# Design review: a minibinder for nicotinamide-nucleotide adenylyltransferase

The target was nicotinamide-nucleotide adenylyltransferase from Candidatus Altarchaeota, an enzyme of NAD biosynthesis. Its site comprised a helix bearing both nonpolar and charged side chains, together with neighboring loops and strands.

Target sequence: MRALVIGRFQPLHIGHVKMIEYAASKAQYLIIGLGSCNKSGEAENPFTAEERETMLKESLNIETPFEIKRIPDFEDNQKWMDWIRENINFDVLMTNSESETIIFQKAGYEVKTLPYYDRYLYSSTEVRKRILEDTDWNTLLPLGTIQTLEKTNGRHRIKTLNKSELADD

Starting minibinder, 84 residues: SKSPEEMTVEELFEYIREQREKVVSSPKEKALYEEAMDEVRESGEVKDMVLAYDILNDVFEKYKKTASAEEIAEKVLAELRKLQ

Backbone model:
Amino acid sequence: MRALVIGRFQPLHIGHVKMIEYAASKAQYLIIGLGSCNKSGEAENPFTAEERETMLKESLNIETPFEIKRIPDFEDNQKWMDWIRENINFDVLMTNSESETIIFQKAGYEVKTLPYYDRYLYSSTEVRKRILEDTDWNTLLPLGTIQTLEKTNGRHRIKTLNKSELADD
Amino acid sequence: SKSPEEMTVEELFEYIREQREKVVSSPKEKALYEEAMDEVRESGEVKDMVLAYDILNDVFEKYKKTASAEEIAEKVLAELRKLQ
Repeated sequence: MRALVIGRFQPLHIGHVKMIEYAASKAQYLIIGLGSCNKSGEAENPFTAEERETMLKESLNIETPFEIKRIPDFEDNQKWMDWIRENINFDVLMTNSESETIIFQKAGYEVKTLPYYDRYLYSSTEVRKRILEDTDWNTLLPLGTIQTLEKTNGRHRIKTLNKSELADD
Repeated sequence: SKSPEEMTVEELFEYIREQREKVVSSPKEKALYEEAMDEVRESGEVKDMVLAYDILNDVFEKYKKTASAEEIAEKVLAELRKLQ
């Protein structure tokens, strides 16, 4: 059984890693869909697809064979789903997203709900917020994300992008 | 009117929102509703999310003043098991 999980990973955090590890334990092959792969350099999407792939590759320690598949944004959900159907070979979506559940079920896919575990503690929005506040942001992140933030000056990037977003109001 | 199979995803999202507004009239009721749906979804038993919302709306209208989110979710799951 080939499973798909999708996330933006802006940035990758421990909750994402736990979710991916669980999905991997239930699958023979895992596809990690890197959502909004064409977005970067914005307050809510600070990192490029390449940077996010590095975070994933350096943070995951799973035995299940996997691949990372870049998923672009589209102007509507139908085009987005058509692209996924044509470009990603999978049997089941594994997600805790209500929106993804509805979209994929309507497209005729089987959807398995990921277990409820600590996701209220972990979010990319909270990570970015703690970076802005210079508080214990690193406790939410796997080592691969921390290393990528250091290599790319990613904390400064997040701070700069949030300043620019406020100025554009 | 359109059946769920005939609706776009965006139409389904609007349908769900409109039906919820008919049974949720306060912030306290909204919190209870959302907690119950989270429990239903996290059970792993939902094969049709739109059906789950329709059932939740019926159960919520009947029990919102007397039942916990957990109790509402269990009633929804009982109905889902009959229909899926």

All structures and effects on binding described here came from computation, with no experimental measurement. Each mutant was built from and compared with the reference, the best design up to that point.

## The second helix and the amino-terminal region

The first mutant changed binder arginine 41 to asparagine and glutamate 42 to aspartate, and it scored far below the starting reference. Arg41 had hydrogen-bonded to the target's Asn96 backbone, rested against its Glu98 and made a backbone hydrogen bond to its Thr113, which Glu42 only grazed. The mutant could not be placed reliably, perhaps because asparagine lacked arginine's reach.

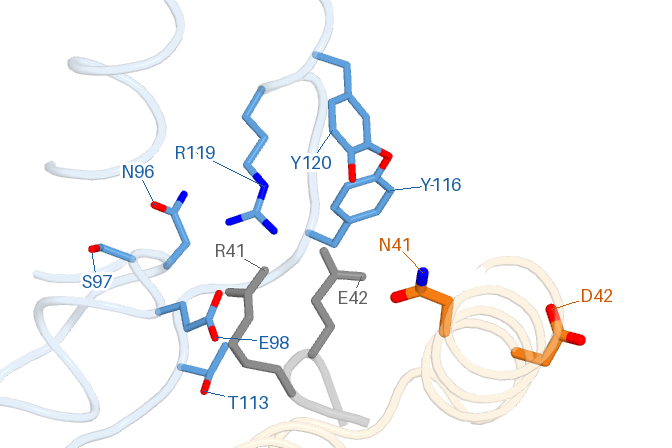
Arginine 41 to asparagine and glutamate 42 to aspartate, overlaid on the reference pose near target Asn96, Glu98 and Thr113, with old side chains gray, new ones orange and target residues blue. Each close-up shows one of several predicted models, with close polar atoms joined by dashes; some don't hold up in repeat predictions, and the text doesn't count them.

Changing arginine 41 to aspartate and glutamate 42 to tryptophan was predicted to be deleterious. No dependable bound structure emerged. A carboxylate near target Glu98 may have been repelled, though the tryptophan could also have contributed.

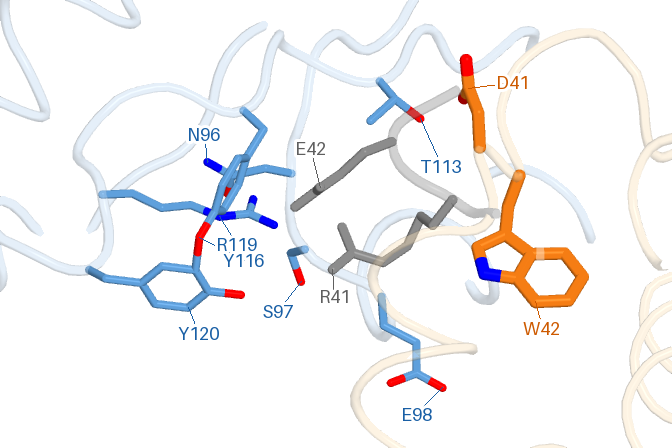
Arginine 41 to aspartate and glutamate 42 to tryptophan, overlaid on the reference pose near target Glu98 and Thr113.

With glutamate 5 changed to aspartate and glutamate 10 to lysine, the design was expected to be a much weaker binder. Glu5 had lightly touched target Lys106, and Glu10 had hydrogen-bonded to target Asn77. The new contacts were uncertain, but the charge reversal was a plausible cause.

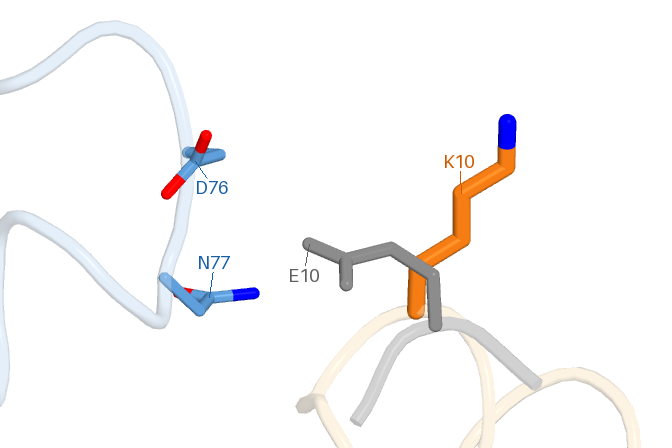
Glutamate 10 to lysine, overlaid on the reference pose beside target Asp76 and Asn77.

A mutant combining glutamate 10 to alanine, arginine 41 to tryptophan and aspartate 48 to histidine scored far below the reference. It removed two hydrogen-bonding side chains along with Asp48, which had brushed target Gln105. Its placement was unresolved, and no single change could be blamed.

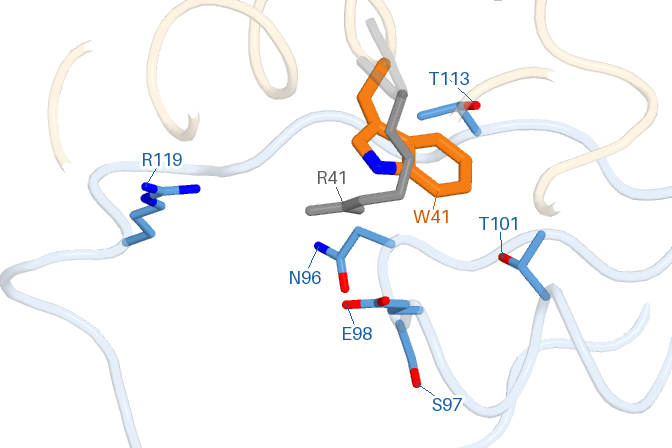
Arginine 41 to tryptophan, with target Asn96, Glu98 and Thr113.

Glutamate 42 to leucine, made alone, was predicted to be beneficial and gave the new reference. Where glutamate had scarcely reached target Thr113, leucine packed against both that residue and target Pro115. A nonpolar side chain probably suited the threonine methyl group and proline ring better than a charged one did.

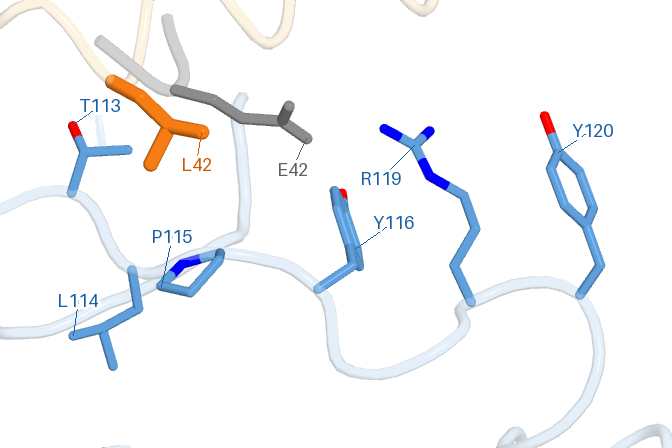
Glutamate 42 to leucine, with target Thr113, Pro115 and Tyr116.

Glutamate 34 to isoleucine, paired with aspartate 48 to tyrosine, was predicted to be strongly deleterious. Isoleucine could not reproduce the hydrogen bond from Glu34 to target Tyr120, and tyrosine added bulk near target Gln105. Without a credible model of the complex, either remained a possible cause.

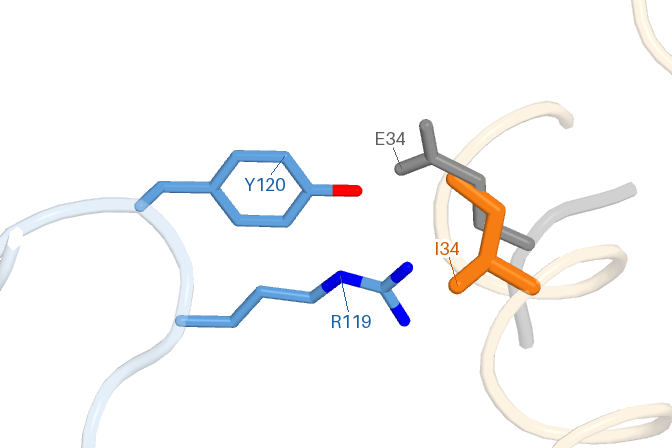
Glutamate 34 to isoleucine, with target Arg119 and Tyr120.

## The face against the target helix, and its rim

Changing isoleucine 16 to tyrosine gave a mutant that scored far below the reference. Ile16 had nestled against target Ser99 and Ile102. The mutant found no well-defined position, suggesting that the larger ring fitted poorly there.

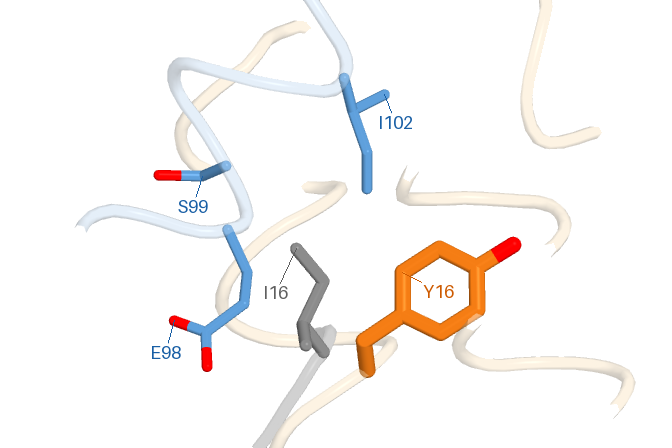
Isoleucine 16 to tyrosine, overlaid on the reference pose near target Glu98, Ser99 and Ile102.

Together, alanine 36 to leucine, methionine 49 to tyrosine and valine 50 to isoleucine were expected to make a much weaker binder. Met49 had covered target Thr101 and Ile102, Val50 had also leaned on that isoleucine, and Ala36 had made no lasting target contact. Three larger side chains may have disturbed the packing, although the model was too uncertain to show it.

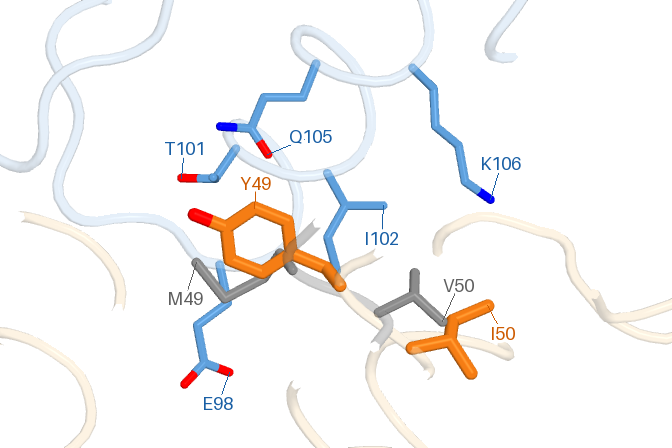
Methionine 49 to tyrosine and valine 50 to isoleucine, with target Thr101, Ile102 and Gln105.

Glutamate 6 to tyrosine with tyrosine 53 to glutamate scored far below the reference. Glu6 had only skimmed target Glu75 and Asp76, whereas Tyr53 had lain against target Glu98. No reliable complex resulted, possibly because an acid now faced another acid.

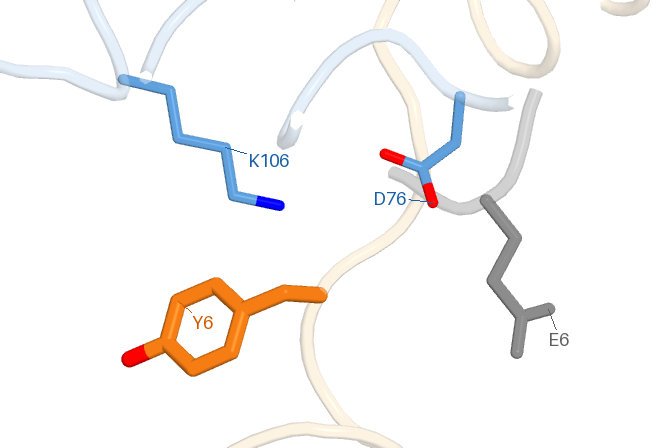
Glutamate 6 to tyrosine, overlaid on the reference pose near target Asp76 and Lys106.

On its own, glutamate 10 to leucine was predicted to be deleterious. In this reference Glu10 formed a salt bridge with target Lys39, while leucine found no steady partner. Binder Val9 also lost its packing against target Asn77, as did binder Ile16 against target Ile102. The acid therefore seemed to help seat the first helix.

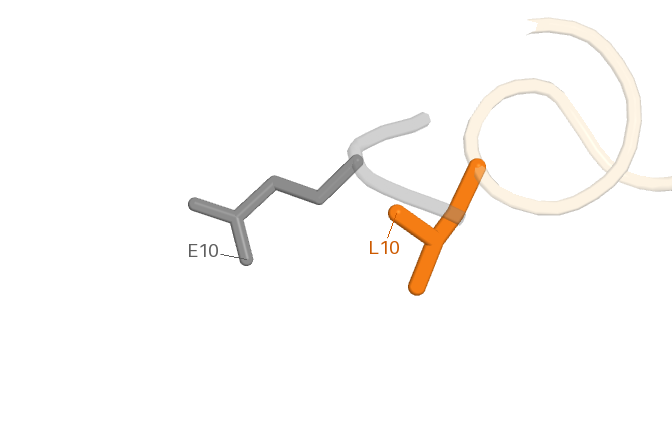
Glutamate 10 to leucine, with the old binder overlaid on the new pose.

The mutant carrying phenylalanine 13 to threonine, lysine 28 to alanine and leucine 83 to glutamate scored above the reference and replaced it. Phe13 had made only glancing contact with target Ser99, whereas Thr13 hydrogen-bonded to it. Around target Glu98, binder Ile16 gained packing, binder Arg41 lost it, and the like charge of binder Asp38 was no longer close. Positions 28 and 83 had no steady target contact, making threonine the likeliest contributor, but it was never tested alone.

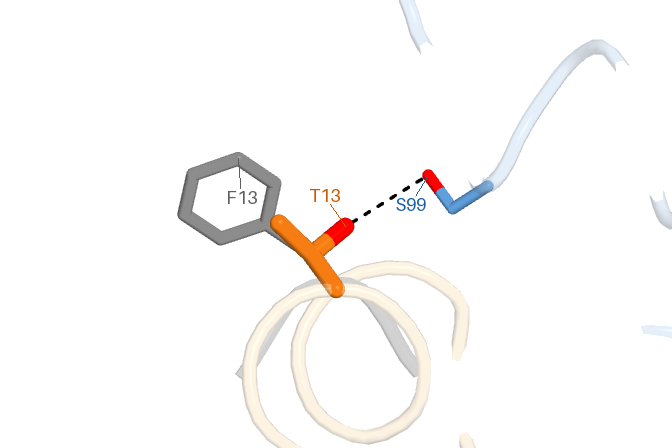
Phenylalanine 13 to threonine, with target Ser99.

## The amino-terminal region and the surroundings of target Glu98

Changing glutamate 6 to aspartate and arginine 20 to lysine was expected to give a stronger binder, and this mutant became the reference. Asp6 kept the faint contacts with target Glu75 and Asp76 and added one with target Gln78. Lys20 preserved the salt bridge to target Glu98, against which binder Arg41 packed again. These small differences did not clearly explain the gain.

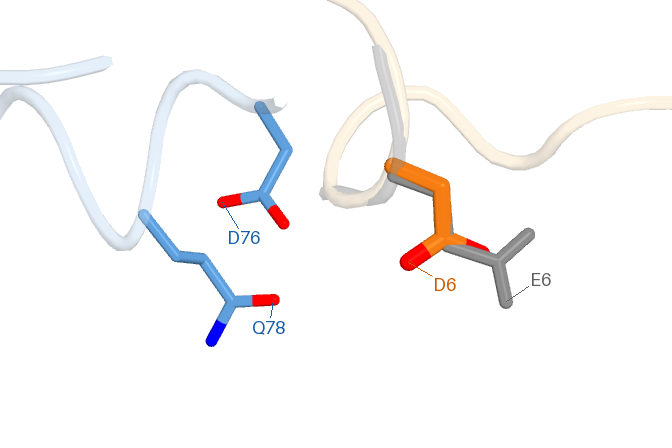
Glutamate 6 to aspartate, with target Asp76 and Gln78.

Methionine 37 to lysine scored far below the reference. Methionine had hardly met target Glu98, while lysine packed against it and formed a salt bridge. However, binder Pro4 and Met7 lost backbone hydrogen bonds to target Asn77, and binder Glu5 lost its salt bridge with target Lys106. The local gain may have shifted the binder at the expense of its amino-terminal loop.

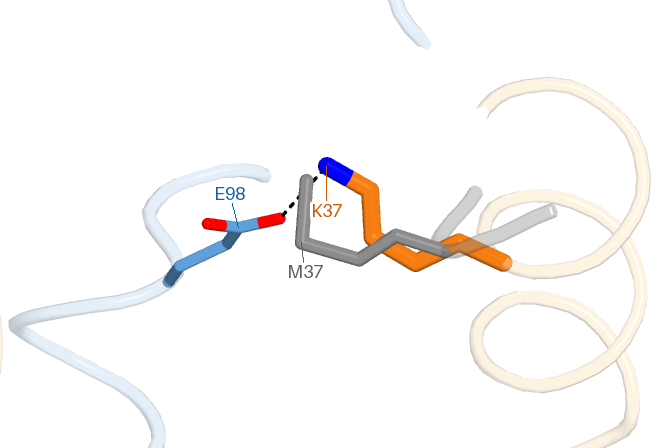
Methionine 37 to lysine, with target Glu98.

The single change of valine 9 to asparagine was predicted to be strongly deleterious. Valine had sat against target Trp80 and Ile103, a nonpolar patch probably ill suited to an amide, and asparagine merely grazed target Asn77. Binder Leu12 gained packing with target Ile102, but binder Arg41 and Tyr53 lost theirs with target Asn96 and Glu98, respectively.

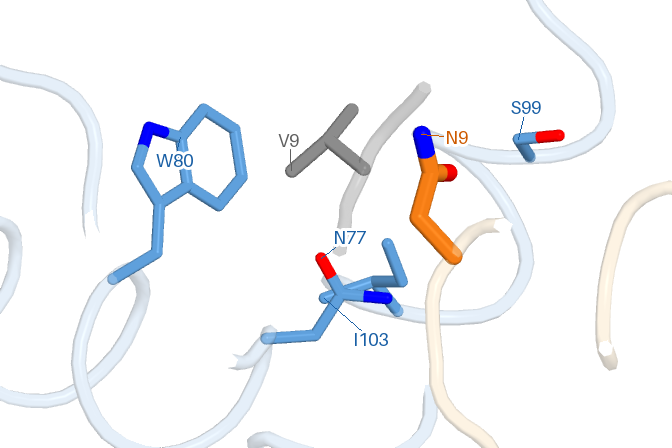
Valine 9 to asparagine, with target Asn77, Trp80 and Ile103.

Combining valine 9 to serine, isoleucine 16 to tyrosine and tyrosine 53 to histidine was expected to yield a far weaker binder. Ser9 traded the nonpolar patch for a hydrogen bond to target Ser99. Tyr16 retained packing only with target Ile102, and His53 kept the hydrogen bond to target Glu98 without the packing. Although binder Leu12 reached target Ile102, the amino-terminal loop lost bonds to target Asn77 and Lys106. Polar contacts apparently did not make up for the lost fit.

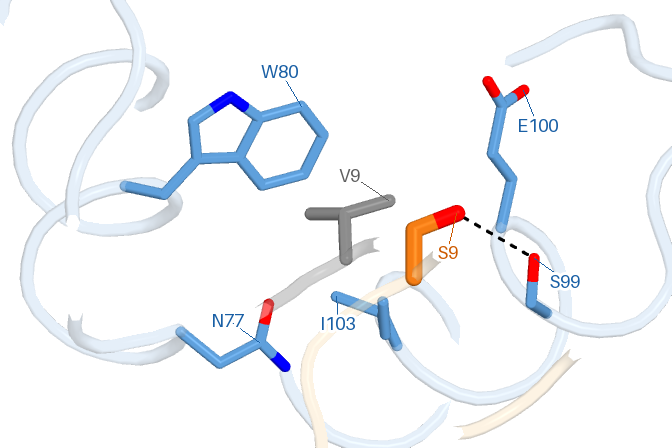
Valine 9 to serine, with target Trp80, Ser99 and Ile103.

Glutamate 5 to asparagine with lysine 47 to histidine scored far below the reference. Glu5 had rested on target Gln78 and paired with target Lys106, which neutral Asn5 only brushed. Position 47 stayed in marginal contact with target Gln105, and binder Leu12 gained packing with target Ile102. The lost salt bridge was the likeliest cause, though the changes were not separated.

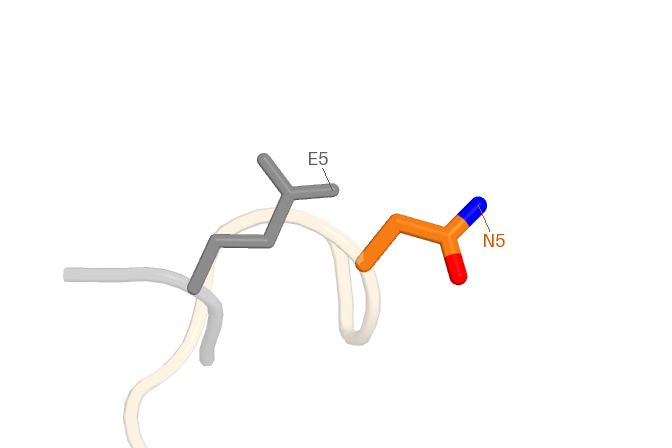
Glutamate 5 to asparagine, with the old binder overlaid on the new pose.

## The whole interface

The best design combined glutamate 6 to aspartate, phenylalanine 13 to threonine, arginine 20 to lysine, lysine 28 to alanine, glutamate 42 to leucine and leucine 83 to glutamate. It scored far above the start, and its interface was predicted with confidence.

Final sequence: SKSPEDMTVEELTEYIREQKEKVVSSPAEKALYEEAMDEVRLSGEVKDMVLAYDILNDVFEKYKKTASAEEIAEKVLAELRKEQ

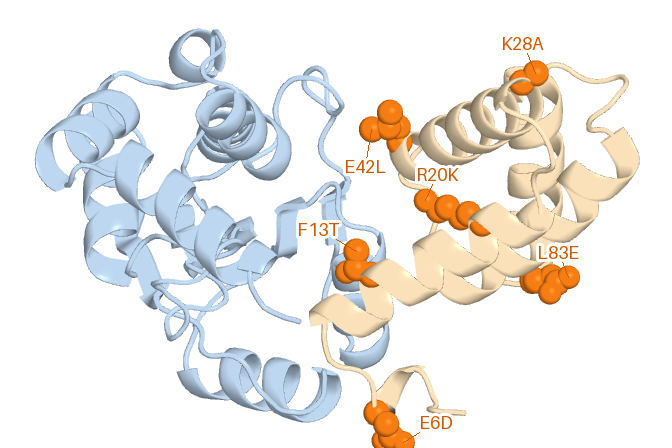
The final complex, with the target pale blue, the binder pale orange and side chains that differ from the start as orange spheres.

The predictions favored an aliphatic center, with binder Val9, Leu12, Ile16, Met49 and Val50 covering target Trp80, Ile102 and Ile103, plus leucine at position 42 beside target Thr113. They also favored keeping binder Arg41 against target Asn96, Thr113 and Tyr116, and meeting target Glu98 with tyrosine at position 53 and a positive charge at 20. With less direct support, they favored a small hydroxyl side chain at 13, acids at 5, 10 and 34, and an amino-terminal backbone bonded to target Asn77. They disfavored a polar residue at binder position 9, leucine at 10, a bulky ring at 16 and lysine at 37, whose new salt bridge came with losses elsewhere.